# Interface mutations in a minibinder against a MerR family regulator

The target was a MerR family transcriptional regulator from Sphingobacteriaceae.

Target sequence: MATKQLITITDFCGYHQIDHTFITSLHEAGLVKVTKVDQQTFIPQTELQKLERMIRLHHELEINLAGIEAIGHLLDRVESLNEDIRTMRNKLNFYESDK

Starting minibinder sequence: SDDELDAIALLMGGFADDGLDVAKVVDDLVDNPDAFIKKYKDKIISVARKKIKKLRKELDDDDDDDDDEKRRKKKRRLKLAEALLEIAENN

All structures and binding outcomes described here were computed rather than measured.

## The target loop and its flanking helices

The first trial put asparagine in place of Asp17 and arginine in place of Lys73 in the binder. Predicted affinity was about the same, and the starting design remained the running best. Asn17 kept the hydrogen bond to Asn64 in the target loop, suggesting that this bond needed no negative charge. Arg73 still lay against target Glu60 but lost the lysine's contacts with target His59, while the backbone of binder Gly13 gained a hydrogen bond to target Asn64.

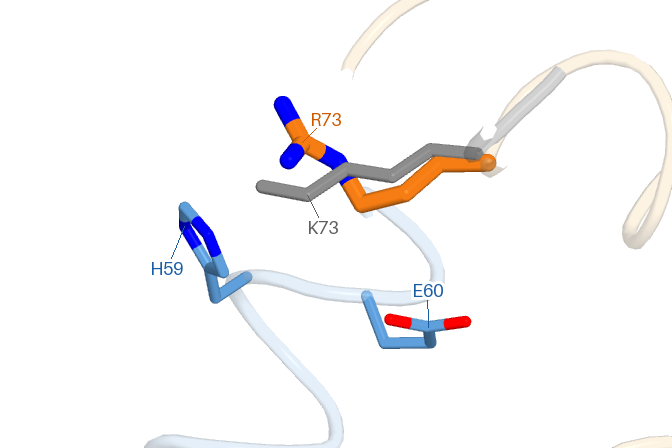
Arginine (orange) in place of binder Lys73 (gray), with target His59 and Glu60 in blue. Each close-up shows one of several predicted models, with close polar atoms joined by dashes; the text counts only contacts that most of the models share.

With isoleucine in place of Leu29 and phenylalanine in place of Leu80, the binder was predicted to bind more weakly than the running best. Position 29 only grazed target Leu74 with either side chain. Phe80 rested against target Leu61, which the leucine had scarcely reached, and binder Leu5 and Ala9 gained contacts with target Leu75 and Leu57, respectively. These added contacts did not explain the decline.

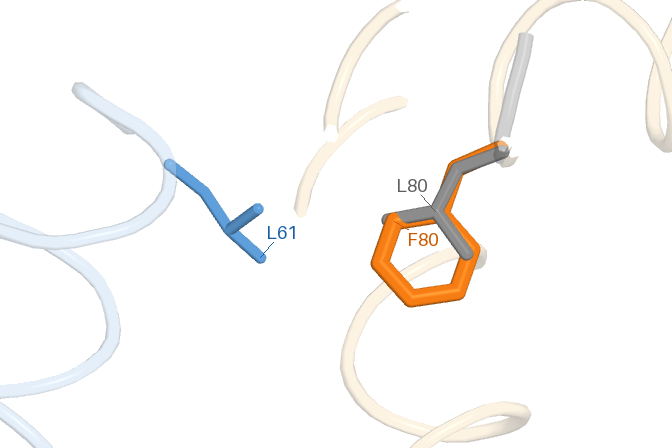
Phenylalanine in place of binder Leu80, with target Leu61.

The third trial combined alanine in place of Leu10 with isoleucine in place of Arg77. The predicted effect was strongly negative, and the variant could not be placed reliably on the target. Binder Arg77 had formed a salt bridge with target Glu62, hydrogen-bonded to the target backbone at Glu60 and lain against target Leu61. Isoleucine could supply neither polar interaction, although shortening binder Leu10, near target Leu61 and Ile63, may also have mattered.

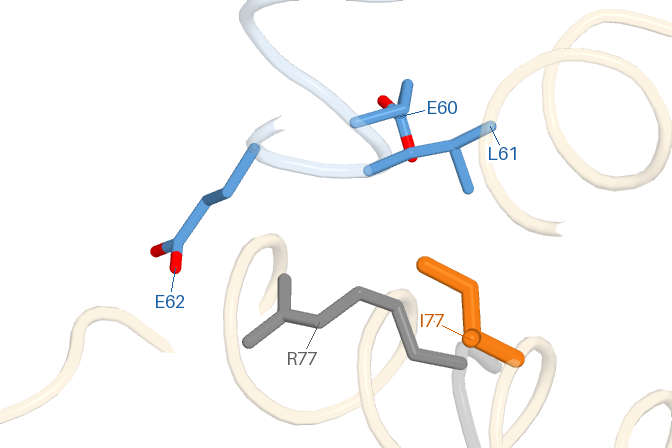
Isoleucine in place of binder Arg77, overlaid on the earlier design's pose, with target Glu60, Leu61 and Glu62.

Next came serine in place of Gly13 and lysine in place of Ala23. This variant was predicted to bind more tightly and became the running best, carrying both mutations forward. Where glycine had hardly met the target loop, Ser13 sat against its Ile63 and formed hydrogen bonds with its Asn64 involving both side chains and backbones. Lys23 lay against target His73, which alanine had only skimmed. A small hydroxyl group plausibly suited the loop's polar atoms, and a longer side chain the gap to the histidine, but their contributions were not separated.

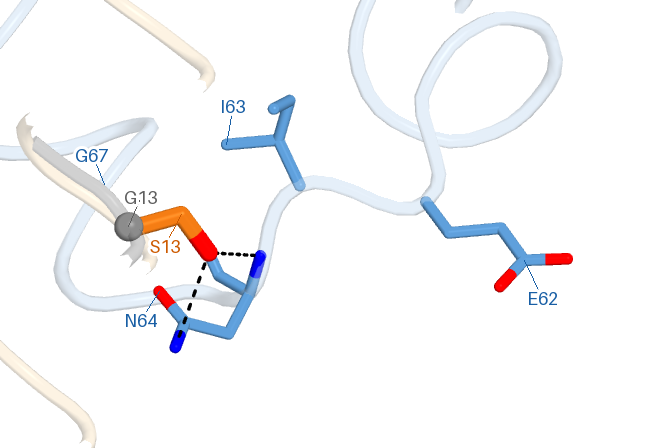
Serine in place of binder Gly13, with target Glu62, Ile63, Asn64 and Gly67.

In the fifth trial, glutamine in place of Asp17 and tryptophan in place of Leu80 gave much lower predicted affinity than the new running best. No dependable binding arrangement emerged. Binder Asp17 had hydrogen-bonded to target Asn64, and binder Leu80 had by then settled against target Leu61. Both replacements were larger and may have fitted poorly around the loop.

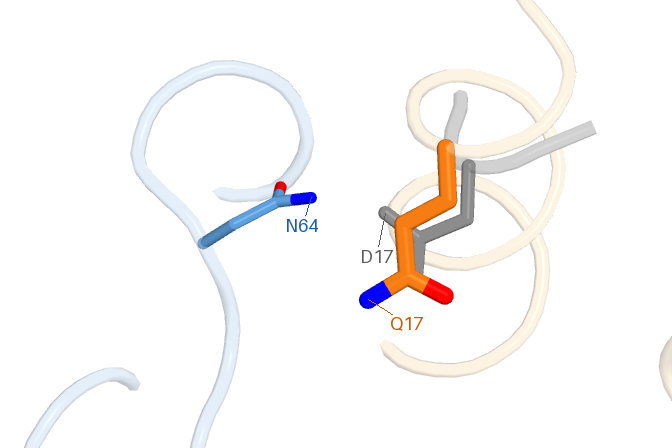
Glutamine in place of binder Asp17, with target Asn64.

## The nonpolar faces of binder helices 1 and 2

Proline in place of Val22, together with serine in place of Val30, was expected to reduce affinity sharply. Pro22 retained little of the valine's contact with target Ala70, whereas Ser30 still met target Arg77. On binder helix 1, Ala9 and Leu10 lost contact with target Ile63, and Ser13 lost its backbone hydrogen bond to target Asn64. Proline tends to distort helices and serine offers little nonpolar surface, so either could have unsettled the fit.

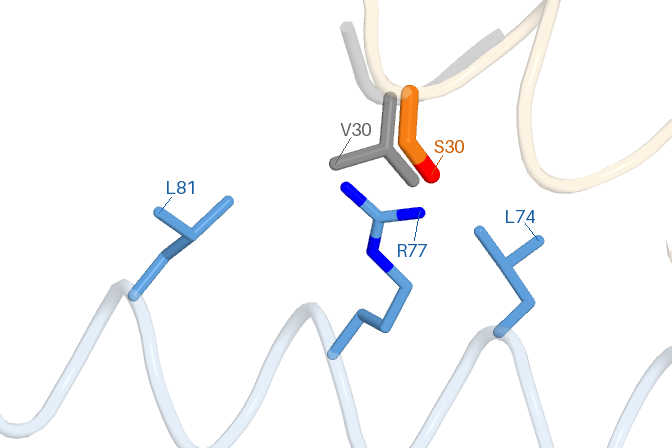
Serine in place of binder Val30, with target Leu74, Arg77 and Leu81.

The seventh trial put phenylalanine in place of both Leu10 and Leu29, and the variant was inferior to the running best by the score. Phe10 preserved the contact with target Ile63, Phe29 engaged target Leu74 more fully than leucine had, and binder Arg76 reached target Leu61. Nothing in these contacts accounted for the result.

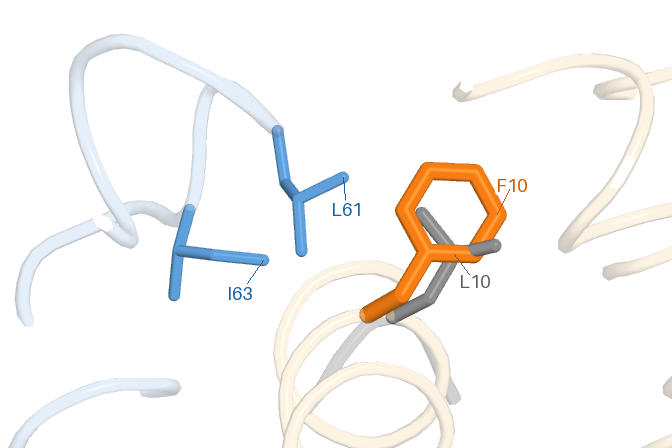
Phenylalanine in place of binder Leu10, with target Leu61 and Ile63.

For phenylalanine in place of Leu5 and glutamine in place of Val22, the predicted effect was negative. Phe5 kept the leucine's contact with target Ile71 and added target Leu57 and Leu75, while Gln22 stayed against target Ala70. However, binder Ile8 parted from target Leu74, binder Leu10 parted from target Ile63, and binder Ser13 lost its backbone hydrogen bond to target Asn64. The bulky ring, or a polar amide at a nonpolar site, may have shifted the binder.

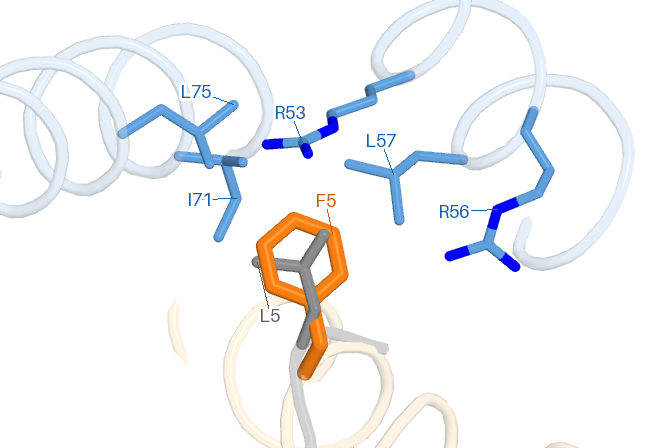
Phenylalanine in place of binder Leu5, with target Arg53, Arg56, Leu57, Ile71 and Leu75.

A variant with asparagine in place of Met12 and histidine in place of Lys23 was predicted to bind far more weakly. Its position on the target was too uncertain to assign contacts. In the running best, Met12 had covered target Ala70 and Lys23 had met target His73. Both mutations removed a long, flexible side chain, so lost reach was one possible cause.

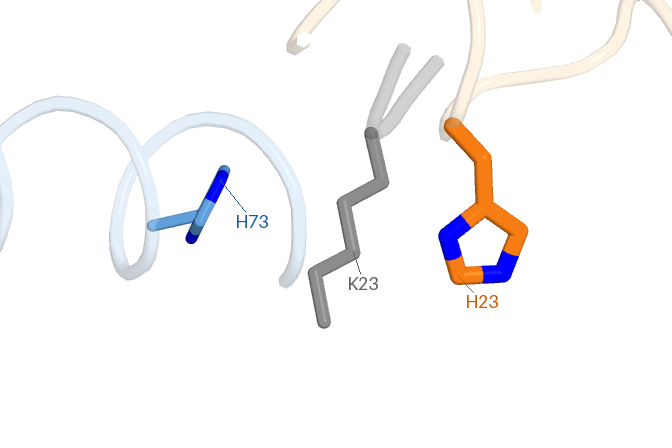
Histidine in place of binder Lys23, overlaid on the earlier design's pose, with target His73.

The tenth trial introduced asparagine in place of Asp2 and isoleucine in place of Val26. Predicted affinity was higher, and both mutations joined the running best. Position 2 remained at the fringe of target Arg56, and Ile26 touched target Ala70, His73 and Leu74, just as valine had. An extra carbon may have filled this largely nonpolar patch more snugly, but the unchanged contacts did not reveal which mutation mattered.

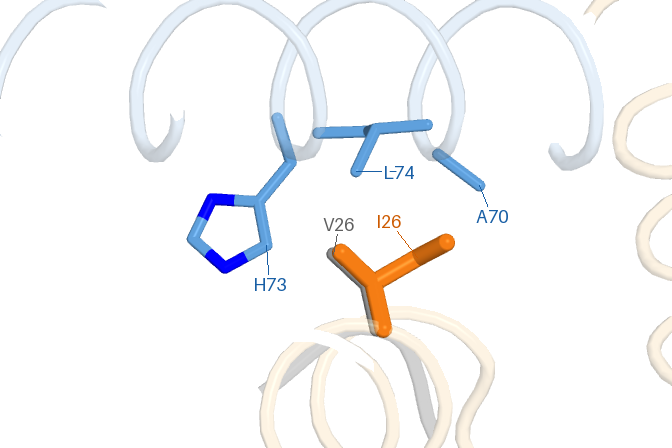
Isoleucine in place of binder Val26, with target Ala70, His73 and Leu74.

Glutamine in place of Val22 was then paired with serine in place of Ile26, and predicted affinity was far lower than for the updated running best. Gln22 kept target Ala70 but lost target Ala66, and Ser26 retained only target Leu74. Binder Ile8 and Leu10 also lost contact with target Leu74 and Ile63, respectively. Polar side chains on this face of the binder probably matched the nonpolar surface opposite them poorly.

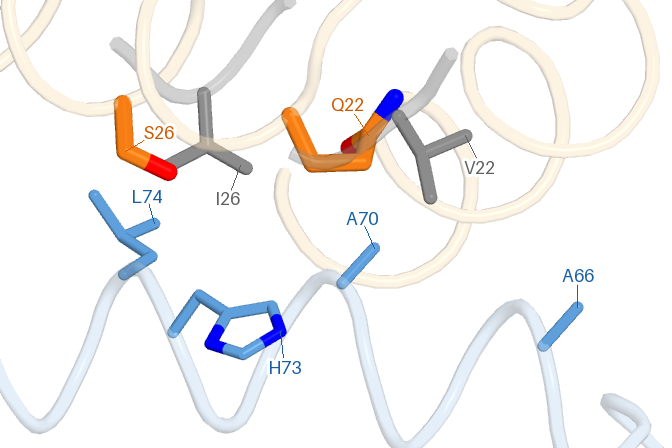
Serine in place of binder Ile26 and glutamine in place of binder Val22, with target Ala66, Ala70, His73 and Leu74.

Valine in place of Ala9, with arginine in place of Lys73, had a strongly negative predicted effect. Ala9 had nestled against target Ile63 and Ile71; Val9 exchanged the former for target Leu57 and Leu61, and binder Leu5 and Ile8 both came away from target Ile71. Arg73 kept its hydrogen bond to the target backbone at His59 but no longer packed against that residue. The branched valine may have wedged the helices apart, although it was never tested alone.

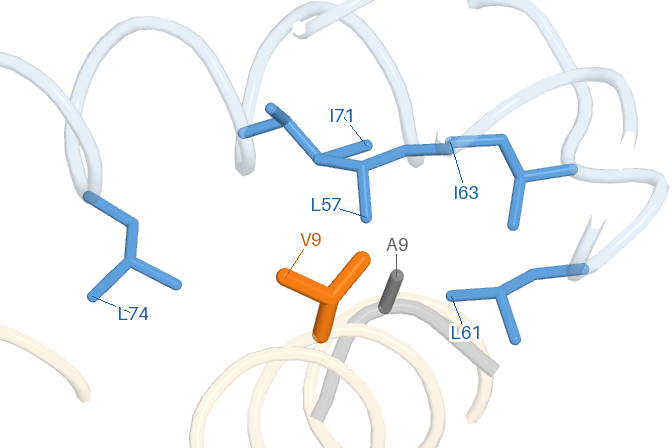
Valine in place of binder Ala9, with target Leu57, Leu61, Ile63, Ile71 and Leu74.

The thirteenth trial, with histidine in place of Ile8 and glutamine in place of Lys23, was far inferior by the score. His8 still met target Leu74 but not target Ile71, and Gln23 kept little of the lysine's contact with target His73. Binder Ser13 lost its backbone-mediated hydrogen bonds with target Asn64. New contacts from binder Leu5 and Leu29 apparently could not compensate for the pairing of a polar ring at position 8 with a shorter side chain at position 23.

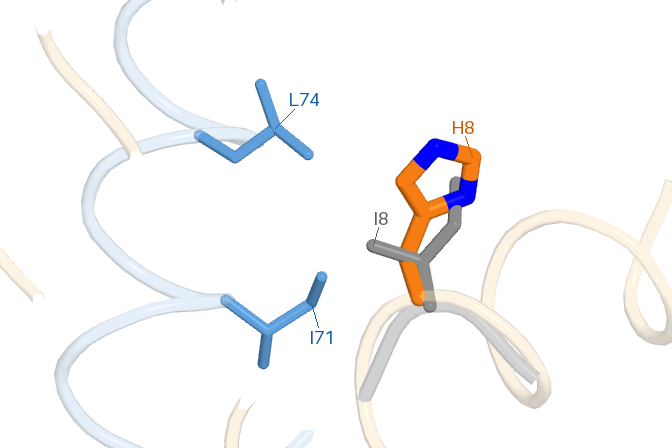
Histidine in place of binder Ile8, with target Ile71 and Leu74.

## The charged edges and neighbouring packing

Arginine in place of both Lys23 and Lys73 left predicted affinity essentially unchanged, and the running best kept its lysines. Arg23 lay against target His73, while Arg73 preserved the packing with target His59 and Glu60 and the hydrogen bond to the former's backbone. Both binder positions seemed to accept either long, positively charged side chain.

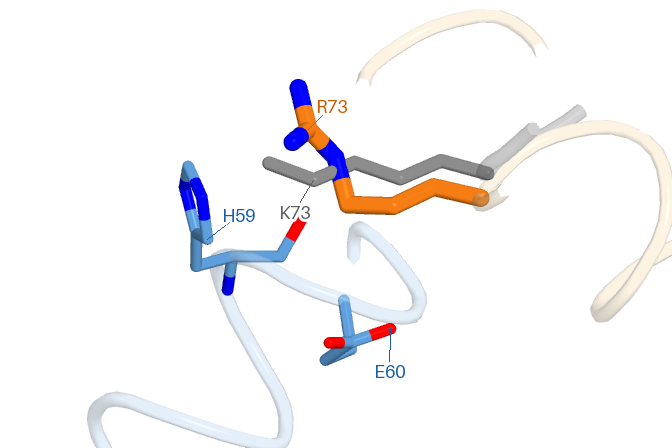
Arginine in place of binder Lys73, with target His59 and Glu60.

Tyrosine in place of both Asp17 and Arg77 was expected to reduce affinity greatly. The complex could not be modelled with any certainty. Binder Asp17 had hydrogen-bonded to target Asn64, and binder Arg77 had paired with target Glu62. A neutral tyrosine could not reproduce that salt bridge, and either ring may have been awkward beside the loop.

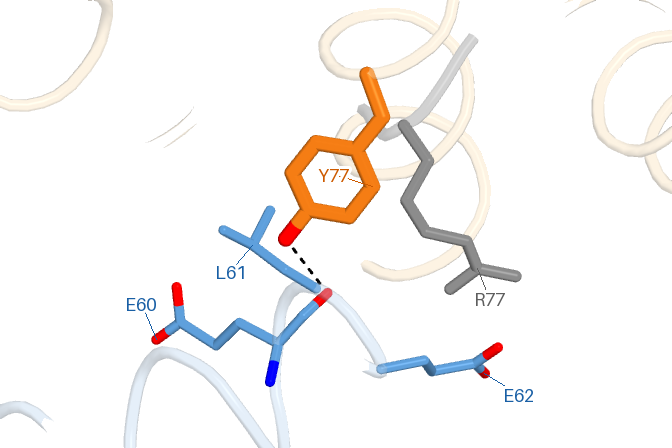
Tyrosine in place of binder Arg77, with target Glu60, Leu61 and Glu62.

With phenylalanine in place of Ile26 and serine in place of Asp27, the binder was predicted to bind much more weakly. Phe26 held target Leu74 but lost target Ala70 and His73. Ser27 made no consistent contact, whereas the aspartate had hydrogen-bonded to target His73 and formed a salt bridge with target Arg77. Binder Leu5 and Ile8 also separated from target Ile71. An oversized ring, the missing charge or both could have been responsible.

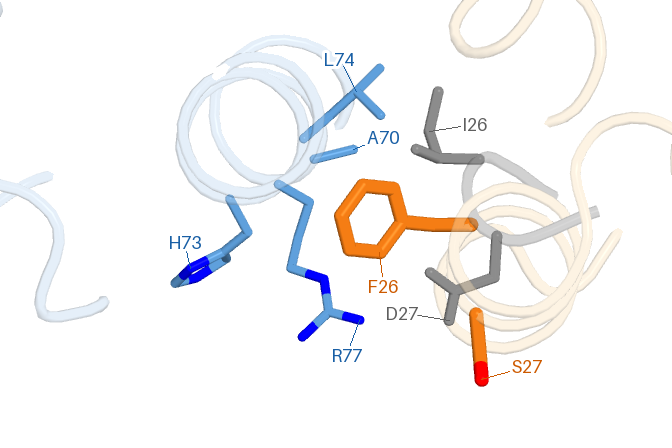
Phenylalanine in place of binder Ile26 and serine in place of binder Asp27, with target Ala70, His73, Leu74 and Arg77.

## The interface as a whole

The overall best design came from the tenth trial and carried Asn2, Ser13, Lys23 and Ile26. It was far superior to the starting design by the score, and its interface was modelled with confidence.

Final sequence: SNDELDAIALLMSGFADDGLDVKKVIDDLVDNPDAFIKKYKDKIISVARKKIKKLRKELDDDDDDDDDEKRRKKKRRLKLAEALLEIAENN

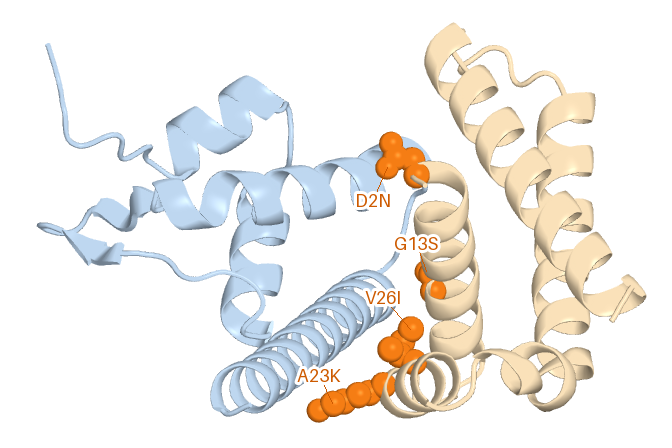
The whole final complex, with the target in pale blue, the binder in pale orange and the side chains that differ from the start as orange spheres.

The predictions favored a closely fitted nonpolar core. Binder Leu5, Ile8, Leu10, Met12 and the small Ala9 covered target Ile63, Ala70, Ile71 and Leu74, while the branched Val22 and Ile26 of binder helix 2 met the target helix from Ala66 to Leu74. At target Asn64, they favored compact hydrogen-bonding partners: serine at binder position 13 and aspartate or asparagine at 17.

Around this core, the favored designs kept complementary charges, with binder Asp6 opposite target Arg56, binder Asp27 and Asp31 opposite target Arg77, and binder Arg72 and Arg77 opposite target Glu60 and Glu62, respectively. Lysine or arginine suited binder positions 23 and 73, beside target histidines.

The predictions disfavored variants that put polar residues in the core, proline in helix 2 or a larger residue at position 9, and those that removed the salt bridges from binder position 27 or 77. Every variant that introduced an aromatic ring fared worse, even when it gained contacts. Because mutations were tried in pairs, these preferences at individual positions remained inferences.